# Mutations in a minibinder against a FeoA-like protein

## The target surface and the starting design

The binder covered a largely hydrophobic patch of β-strands and an adjoining loop on its target, the ferrous iron transporter FeoA-like domain-containing protein of Amedibacterium intestinale. It was a 75-residue minibinder with four helices. All structures and binding effects described here were predicted by a model, and none was measured.

Target sequence: MRADQLKKGEIARIIHIDVEPFLKKRLFFMGVHEGGRIRYIMSSPFYDPLLFMAAGNWLLLRKDIAKQIEVEVGQ

Starting binder sequence: LEPIAEELLDIVARVDSVNEIMRRVKDILKANLSLKEQYELLELLEKKYNEVSDGEAKRDTASLKVVVKYIIEEQ

The two are predicted to dock like this:
């Protein structure tokens, strides 16, 4: 499933990040990497941007970016 | 309430770190606004979001709405 499909408060393992290399490197510095964990916190109406927490860092990700992050709940 | 909203929108627009945005917005809300006024701020931001047509300004307003909503709900 994709990170934009998580329910409020869900924690998931990051399986794959399908973004361009420069953005993937920036995400890595922020604690968003394959094998890591990400938690969906909340969003405003229209689900853009989405608020996440990863490795002690707050993240405001656009929905189109969150759709490019493959995750697995319960891992 | 309007001057605080403009200051907070400037923070969201200019600060790169979401961790820093969260800290600064929280400090300003808790130092200057009652919980009731924080809900009123959220309503003001919703109105501003609907009135703004510029894509960047709309994204900044949406980001601030999510941050304020989280801070209110954290209490």
């Amino acid at each position: 499933m994709r990170a934009d499909q998580l329910k409020k408060g869900e924690i998931a393992r990051i399986i794959h990040i399908d973004v361009e290399p420069f953005l993937k490197k920036r995400l890595f510095f922020m604690g968003v990497h394959e094998g890591g964990r990400i938690r969906y916190i909340m969003s405003s109406p229209f689900y853009d941007p989405l608020l996440f927490m990863a490795a002690g860092n707050w993240l405001l990700l656009r929905k189109d970016i969150a759709k490019q992050i493959e995750v697995e709940v319960g891992q | 309430l309007e001057p605080i909203a403009e200051e907070l929108l400037d923070i969201v627009a200019r600060v790169d770190s979401v961790n820093e945005i969260m800290r600064r917005v929280k400090d300003i809300l808790k130092a200057n606004l009652s919980l009731k006024e924080q809900y009123e701020l959220l309503e003001l931001l919703e109105k501003k979001y609907n009135e703004v047509s510029d894509g960047e300004a709309k994204r900044d307003t949406a980001s601030l709405k999510v941050v304020v909503k989280y801070i209110i709900e954290e209490q």

From binder helix 2, Val18 lay against target Trp58 and Leu60, Met22 met Leu51 and Trp58, and Asn19 hydrogen-bonded to Asn57 and the backbone of Trp58. Tyr49, in helix 3, touched the target's loop residue Phe46. From helix 4, Val66 covered target Ser43, Ser44, Pro49 and Leu51, while Tyr70 covered Ile41, Met42, Leu51 and Trp58. Binder Lys69 and Glu73 both touched target Met42, and Glu73 also formed a salt bridge with target Lys8.

## Round 1: K65Y

With K65Y, the design was expected to be a stronger binder than the start. Lys65, in helix 4, had made no lasting contact, whereas tyrosine rested on target Pro45 and Phe46, probably because an aromatic ring pairs well with both side chains. Binder Glu46 and Ala62 also met Phe46, and Asn19 gained a hydrogen bond to the backbone of target Gly56, although Glu73 left Met42. The mutation was kept.

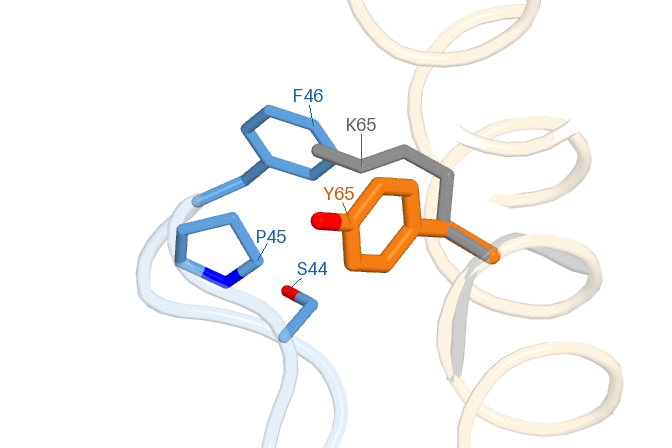
K65Y is shown with the old side chain in gray, the new one in orange, and target Ser44, Pro45 and Phe46 in blue. The close-ups each come from a single predicted structure, whose polar contacts are dashed; only those that persist from model to model count as bonds in the text.

## Round 2: E46D/Y65M

E46D/Y65M was expected to be a weaker binder than the best design so far and was dropped. The shorter Asp46 in helix 3 no longer reached target Phe46, and Met65 lost the tyrosine's hold on Pro45 and Phe46. Binder Ala62 also left Phe46. Uncovering this loop was the likely cost, though the two mutations were not separated.

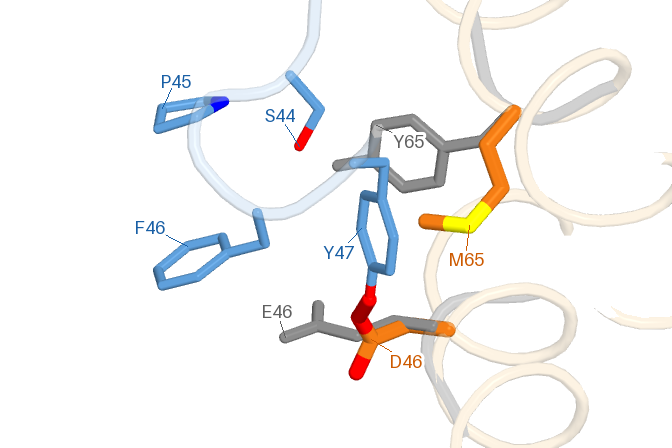
E46D/Y65M is shown beside target Ser44, Pro45, Phe46 and Tyr47.

## Round 3: Y70I

Y70I gave a design expected to be a weaker binder, so tyrosine stayed. Both side chains reached from helix 4 to target Ile41, Met42, Leu51 and Trp58, and these contacts did not explain the difference. Elsewhere, binder Asn19 lost its bond to target Gly56, and Val66 traded target Pro49 for Met42 and Leu60. The β-branched isoleucine may have changed how the helix sat on the strands.

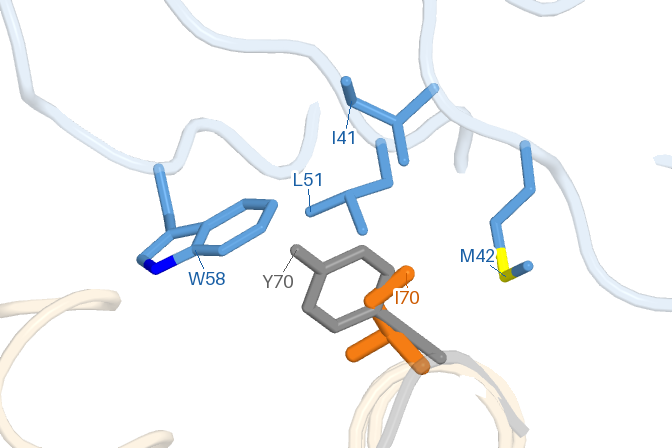
Y70I is shown among target Ile41, Met42, Leu51 and Trp58.

## Round 4: A62E

A62E left the expected binding about unchanged and was not adopted. Ala62, in helix 4, had touched only target Phe46. Glutamate kept that contact, reached Asp48 and formed a salt bridge with target Arg62. The nearby negative charge of Asp48, or the cost of shedding water, may have offset the new pairing.

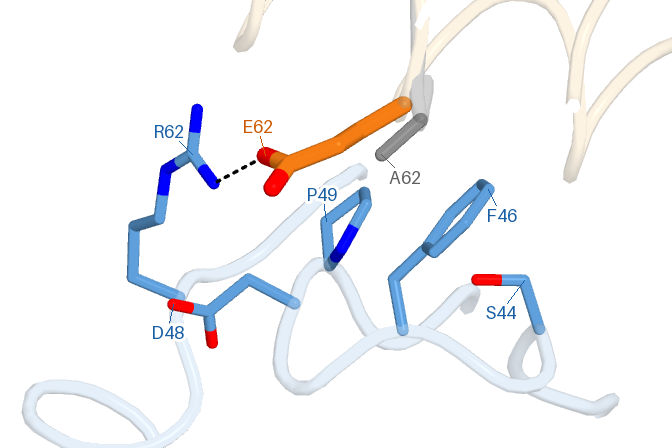
A62E appears with target Ser44, Phe46, Asp48, Pro49 and Arg62.

## Round 5: R59Y/Y65W

The R59Y/Y65W variant was expected to be a stronger binder and became the best design so far. In helix 4, Arg59 had only grazed the like-charged target Arg62, whereas Tyr59 lay against Asp48, Pro49 and Arg62. Trp65 kept target Pro45 and Phe46 and added Ser44, while binder Val66 gained target Met42. Broader aromatic coverage of the loop plausibly helped, but neither mutation was tested alone.

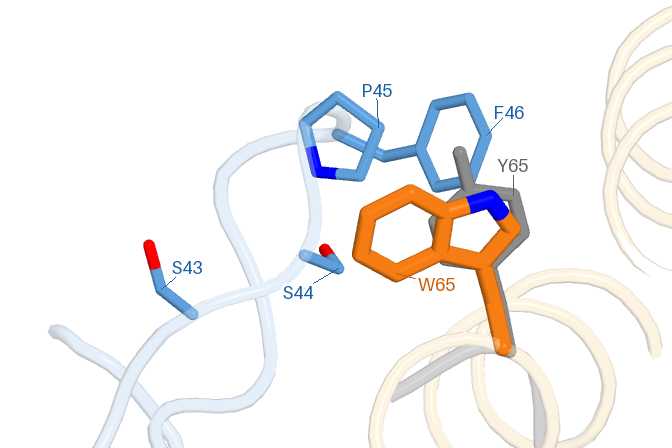
Y65W is shown against target Ser43, Ser44, Pro45 and Phe46.

## Round 6: E6K/D16S/K30S/Y70Q

E6K/D16S/K30S/Y70Q was expected to be a stronger binder, and all four mutations were carried forward. Binder positions 6 (helix 1), 16 (a loop) and 30 (helix 2) had no persistent target contact before or after. Gln70 retained target Met42, Leu51 and Trp58 but gave up Ile41, and binder Val66 lost target Ser43. The contacts did not account for the gain, and no single mutation could be credited.

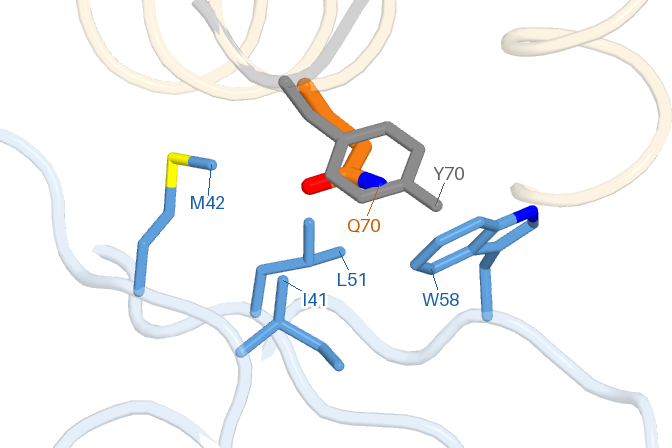
Y70Q is drawn with target Ile41, Met42, Leu51 and Trp58.

## Round 7: V18R/V66M

After V18R/V66M, the design was expected to be a far weaker binder and was discarded. Val18 had rested on target Trp58 and Leu60, and Val66 on Met42, Ser44 and Leu51. The variant could not be placed reliably on the target, so its contacts were unknown. Longer side chains, one of them charged, may not have fitted where the compact valines had sat.

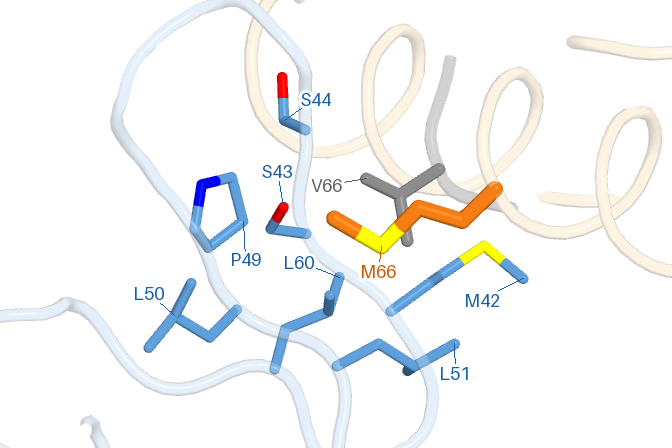
V66M is shown near target Met42, Ser44, Pro49, Leu51 and Leu60.

## Round 8: V18I/V66N/V67Y/E73Q

V18I/V66N/V67Y/E73Q was expected to be a much weaker binder and was not kept. No dependable binding mode emerged. The mutations enlarged binder Val18, made position 66 polar, put a ring where Val67 had only skimmed target Leu60, and removed the charge that paired with target Lys8. Any of these could have contributed.

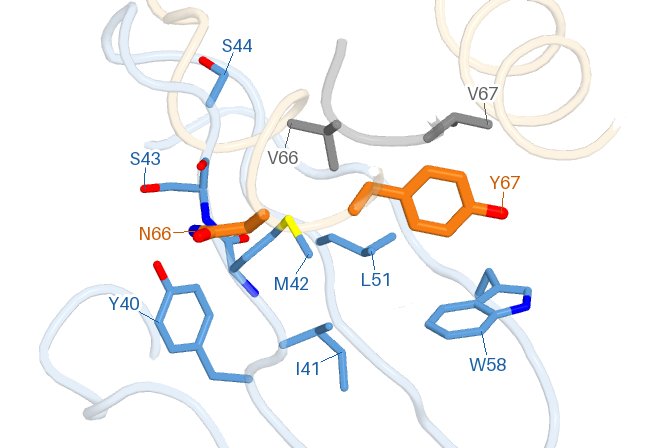
V66N and V67Y are shown with the variant laid onto the earlier design's pose, near target Met42, Ser44, Leu51 and Trp58.

## Round 9: Y49W/A62G/V66F/Q70M

A far weaker binder was expected from Y49W/A62G/V66F/Q70M, which was set aside. Binder Tyr49 and Ala62 had both touched target Phe46, and Val66 and Gln70 had shared target Met42 and Leu51, but the variant's placement was uncertain. Crowding by Phe66 or loosening of helix 4 by glycine were possible causes.

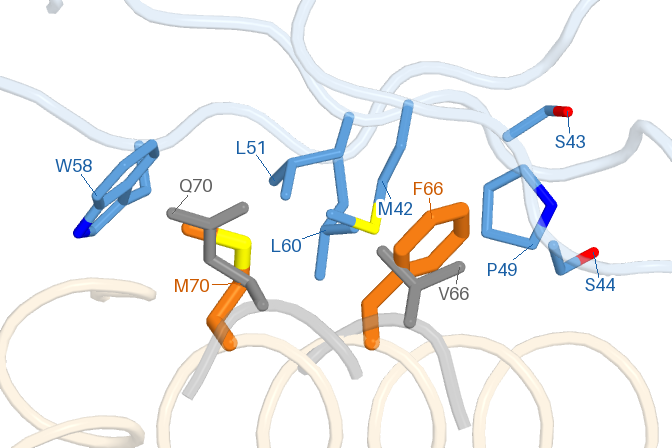
V66F and Q70M appear with target Met42, Ser44, Leu51, Trp58 and Leu60.

## Round 10: E46I

With E46I alone, the design was expected to be a much weaker binder, so glutamate was retained. Binder Glu46 had leaned on target Phe46, and the variant yielded no trustworthy complex. Greater hydrophobicity was evidently not enough beside this ring. Together with the contact lost by aspartate in round 2, the result suggested that glutamate's long, flexible side chain mattered.

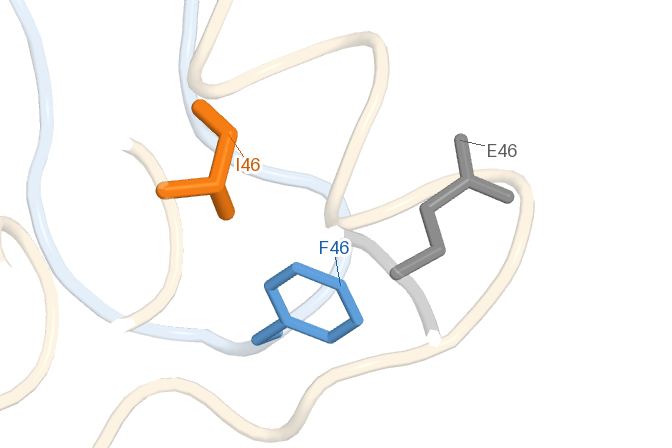
E46I is shown beside target Phe46, with the variant laid onto the earlier design's pose.

## Round 11: A62S

The A62S variant was expected to be a weaker binder and was dropped. Serine exchanged alanine's contact with target Phe46 for hydrogen bonds to Ser44 and the backbone of Asp48, while binder Tyr59 lost its contact with Asp48. The new bonds, which compete with bonds to water, probably did not repay the lost packing. Glutamate, tolerated here in round 4, had preserved the Phe46 contact.

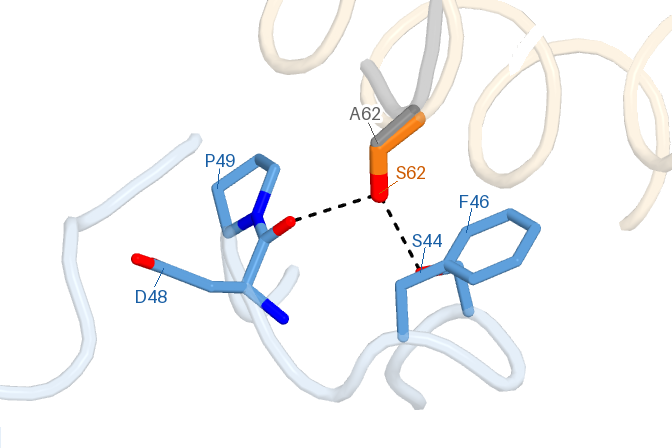
A62S is drawn with target Ser44, Phe46, Asp48 and Pro49.

## Round 12: V18F/N19W/Y49L/V66I

V18F/N19W/Y49L/V66I was expected to be a far weaker binder and was rejected. Its position on the target was unresolved. Tryptophan removed the Asn19 amide that had bonded to target Gly56, Asn57 and Trp58, both binder valines grew, and Leu49 removed a ring beside target Phe46. Their separate effects could not be distinguished.

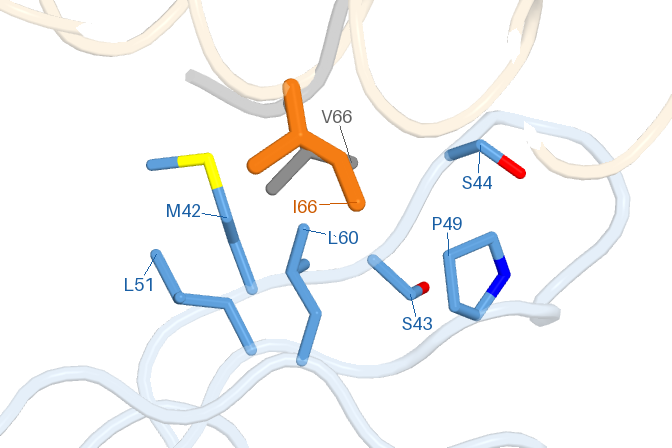
V66I is shown among target Met42, Ser43, Ser44, Pro49, Leu51 and Leu60.

## Round 13: N50H/Q70Y

N50H/Q70Y was expected to bind about as well as the best design so far and was not adopted. His50, in helix 3, brushed target Phe46, where asparagine had made no stable contact. Tyr70 regained target Ile41, and binder Val66 added target Ser43 and Pro49. Unless histidine masked a difference, tyrosine and glutamine served similarly, hinting that the gain in round 6 involved the mutations away from the interface.

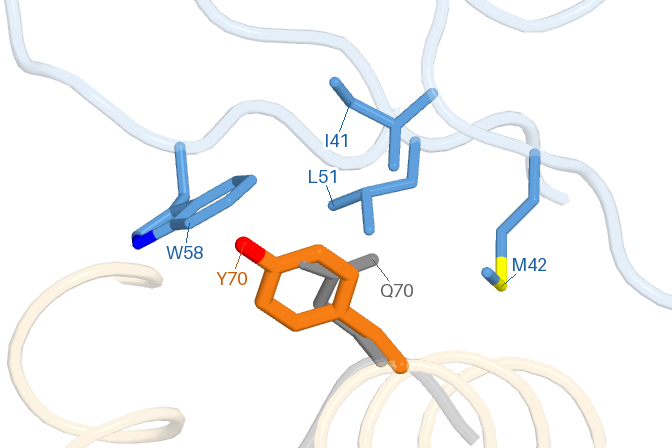
Q70Y appears with target Ile41, Met42, Leu51 and Trp58.

## Round 14: N19F/S63Y

With N19F/S63Y, a much weaker binder was expected, and neither mutation was kept. Phe19 lay on target Trp58 but could not reproduce asparagine's hydrogen bonds to Asn57 and the backbone of Gly56 and Trp58. In helix 4, Tyr63 settled on target Pro49 and Leu60, which serine had hardly reached, and Glu73 lost its salt bridge with target Lys8. The lost polar contacts probably outweighed the added packing.

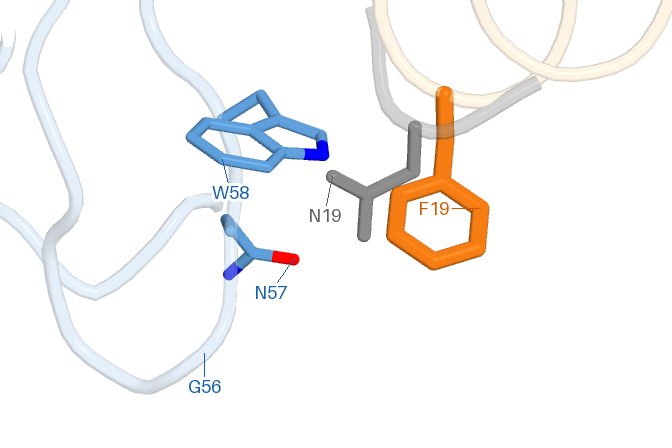
N19F is shown facing target Gly56, Asn57 and Trp58.

## Round 15: N19D/E46M/Y49M/E73D

The N19D/E46M/Y49M/E73D variant was expected to be a far weaker binder and was discarded. No reliable complex was obtained. Asp19 lacked the side-chain hydrogen-bond donor of asparagine, the methionines replaced partners of target Phe46, and Asp73 shortened the reach toward target Lys8. Each was a plausible liability.

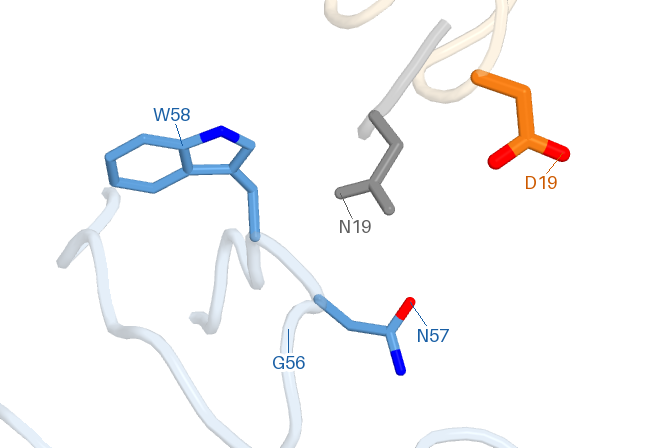
N19D is shown near target Gly56, Asn57 and Trp58, with the variant laid onto the earlier design's pose.

## Round 16: V67W/Q70I

V67W/Q70I produced what was expected to be a much weaker binder and was not carried forward. Trp67 spread over target Leu51, Trp58 and Leu60, well beyond valine's marginal contact, and Ile70 kept glutamine's partners. However, binder Val18 lost target Leu60, and Asn19 lost its bonds to target Gly56 and Asn57. The bulky indole may have displaced helix 2, although isoleucine at position 70 had also been unfavorable alone.

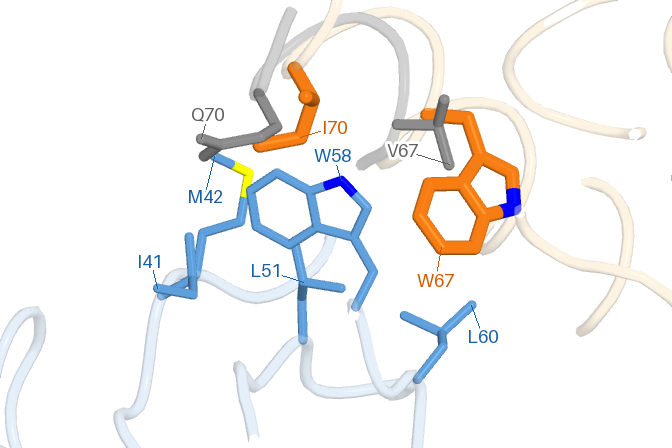
V67W/Q70I is drawn with target Ile41, Met42, Leu51, Trp58 and Leu60.

## Round 17: N19F

Carrying only N19F, the design was expected to be a far weaker binder, so asparagine stayed. The hydrogen bonds to target Gly56, Asn57 and Trp58 gave way to a glancing contact with Trp58. This mutation was therefore sufficient for a large predicted loss without the S63Y of round 14, supporting a role for Asn19 as a polar anchor.

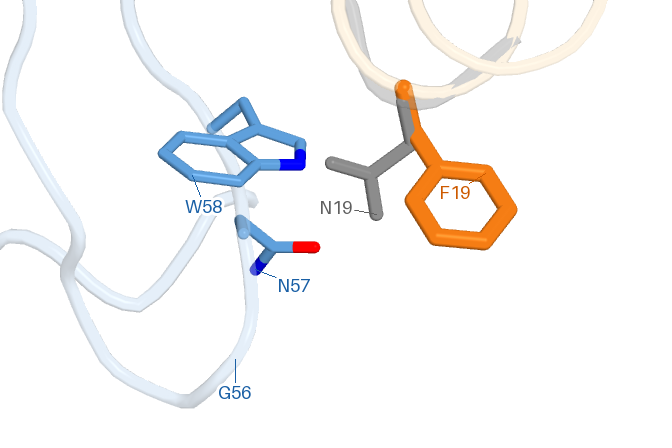
N19F appears beside target Gly56, Asn57 and Trp58.

## Round 18: Y49K/Y59E/K69L/Q70V

Y49K/Y59E/K69L/Q70V was expected to be a much weaker binder and was dropped. The variant had no credible bound orientation. Charged residues replaced the tyrosines that had covered target Phe46, Asp48, Pro49 and Arg62, while Leu69 and Val70 replaced partners of target Met42. Loss of aromatic coverage may have contributed, but it was not isolated.

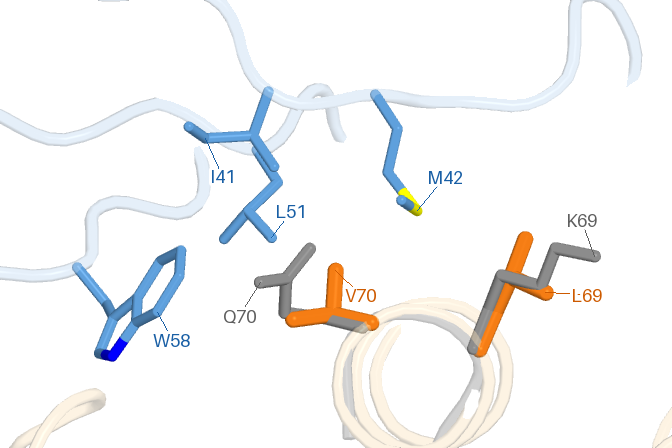
K69L and Q70V are shown with target Ile41, Met42, Leu51 and Trp58.

## Round 19: V18Y/Y49F

A far weaker binder was expected from V18Y/Y49F, and it was not kept. Its contacts could not be established. Phe49 retained a ring at the position facing target Phe46, whereas Tyr18 added considerable bulk where valine had met target Trp58 and Leu60. Crowding at position 18 seemed the likelier cause, although loss of the Tyr49 hydroxyl could also have mattered.

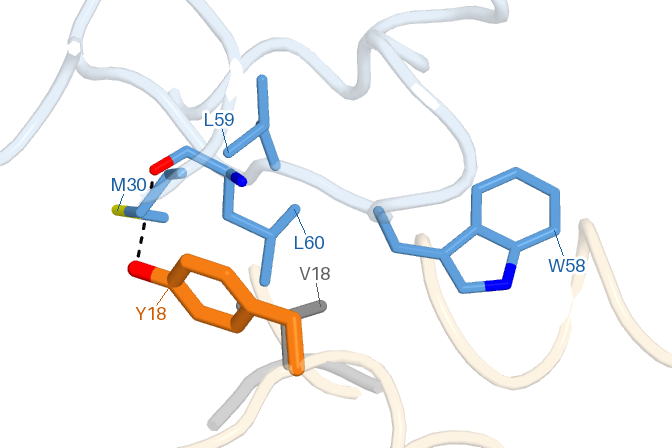
V18Y is shown near target Met30, Trp58, Leu59 and Leu60.

## The final design

The best design overall came from round 6 and carried E6K/D16S/K30S/R59Y/K65W/Y70Q relative to the start. It was expected to be a far stronger binder than the starting design, and its interface was predicted with confidence.

Final binder sequence: LEPIAKELLDIVARVSSVNEIMRRVKDILSANLSLKEQYELLELLEKKYNEVSDGEAKYDTASLWVVVKQIIEEQ

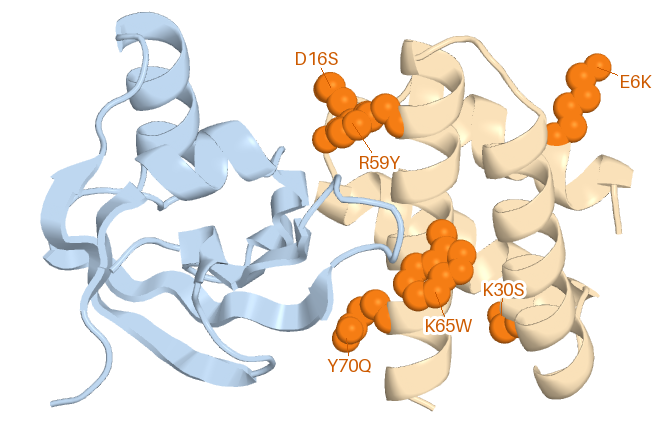
The final complex is shown with the target in pale blue, the binder in pale orange, and the side chains that differ from the start as orange spheres.

## What this target wants from a binder

The predictions favored aromatic coverage of the target loop from Ser44 to Pro49. A ring at binder position 65 had the most direct support, and Trp65 combined with Tyr59 did best. Binder Glu46, Tyr49 and Ala62 completed the packing around target Phe46, while isoleucine at 46 and serine at 62 were each unfavorable alone.

Over the target's strands, the predictions favored compact valines at binder positions 18 and 66, alongside Met22, which was never varied. Every variant that replaced either valine was expected to be a far weaker binder, though all carried several mutations. Position 70 accommodated glutamine or tyrosine, whereas isoleucine was disfavored.

Among polar contacts, the predictions most clearly favored binder Asn19, bonded to target Gly56, Asn57 and Trp58. Binder Lys69 on target Met42 and Glu73 paired with target Lys8 were also retained, but neither was tested alone. The changes to avoid were those that added bulk or hydrogen bonds at the expense of the Asn19 anchor or the packing around target Phe46.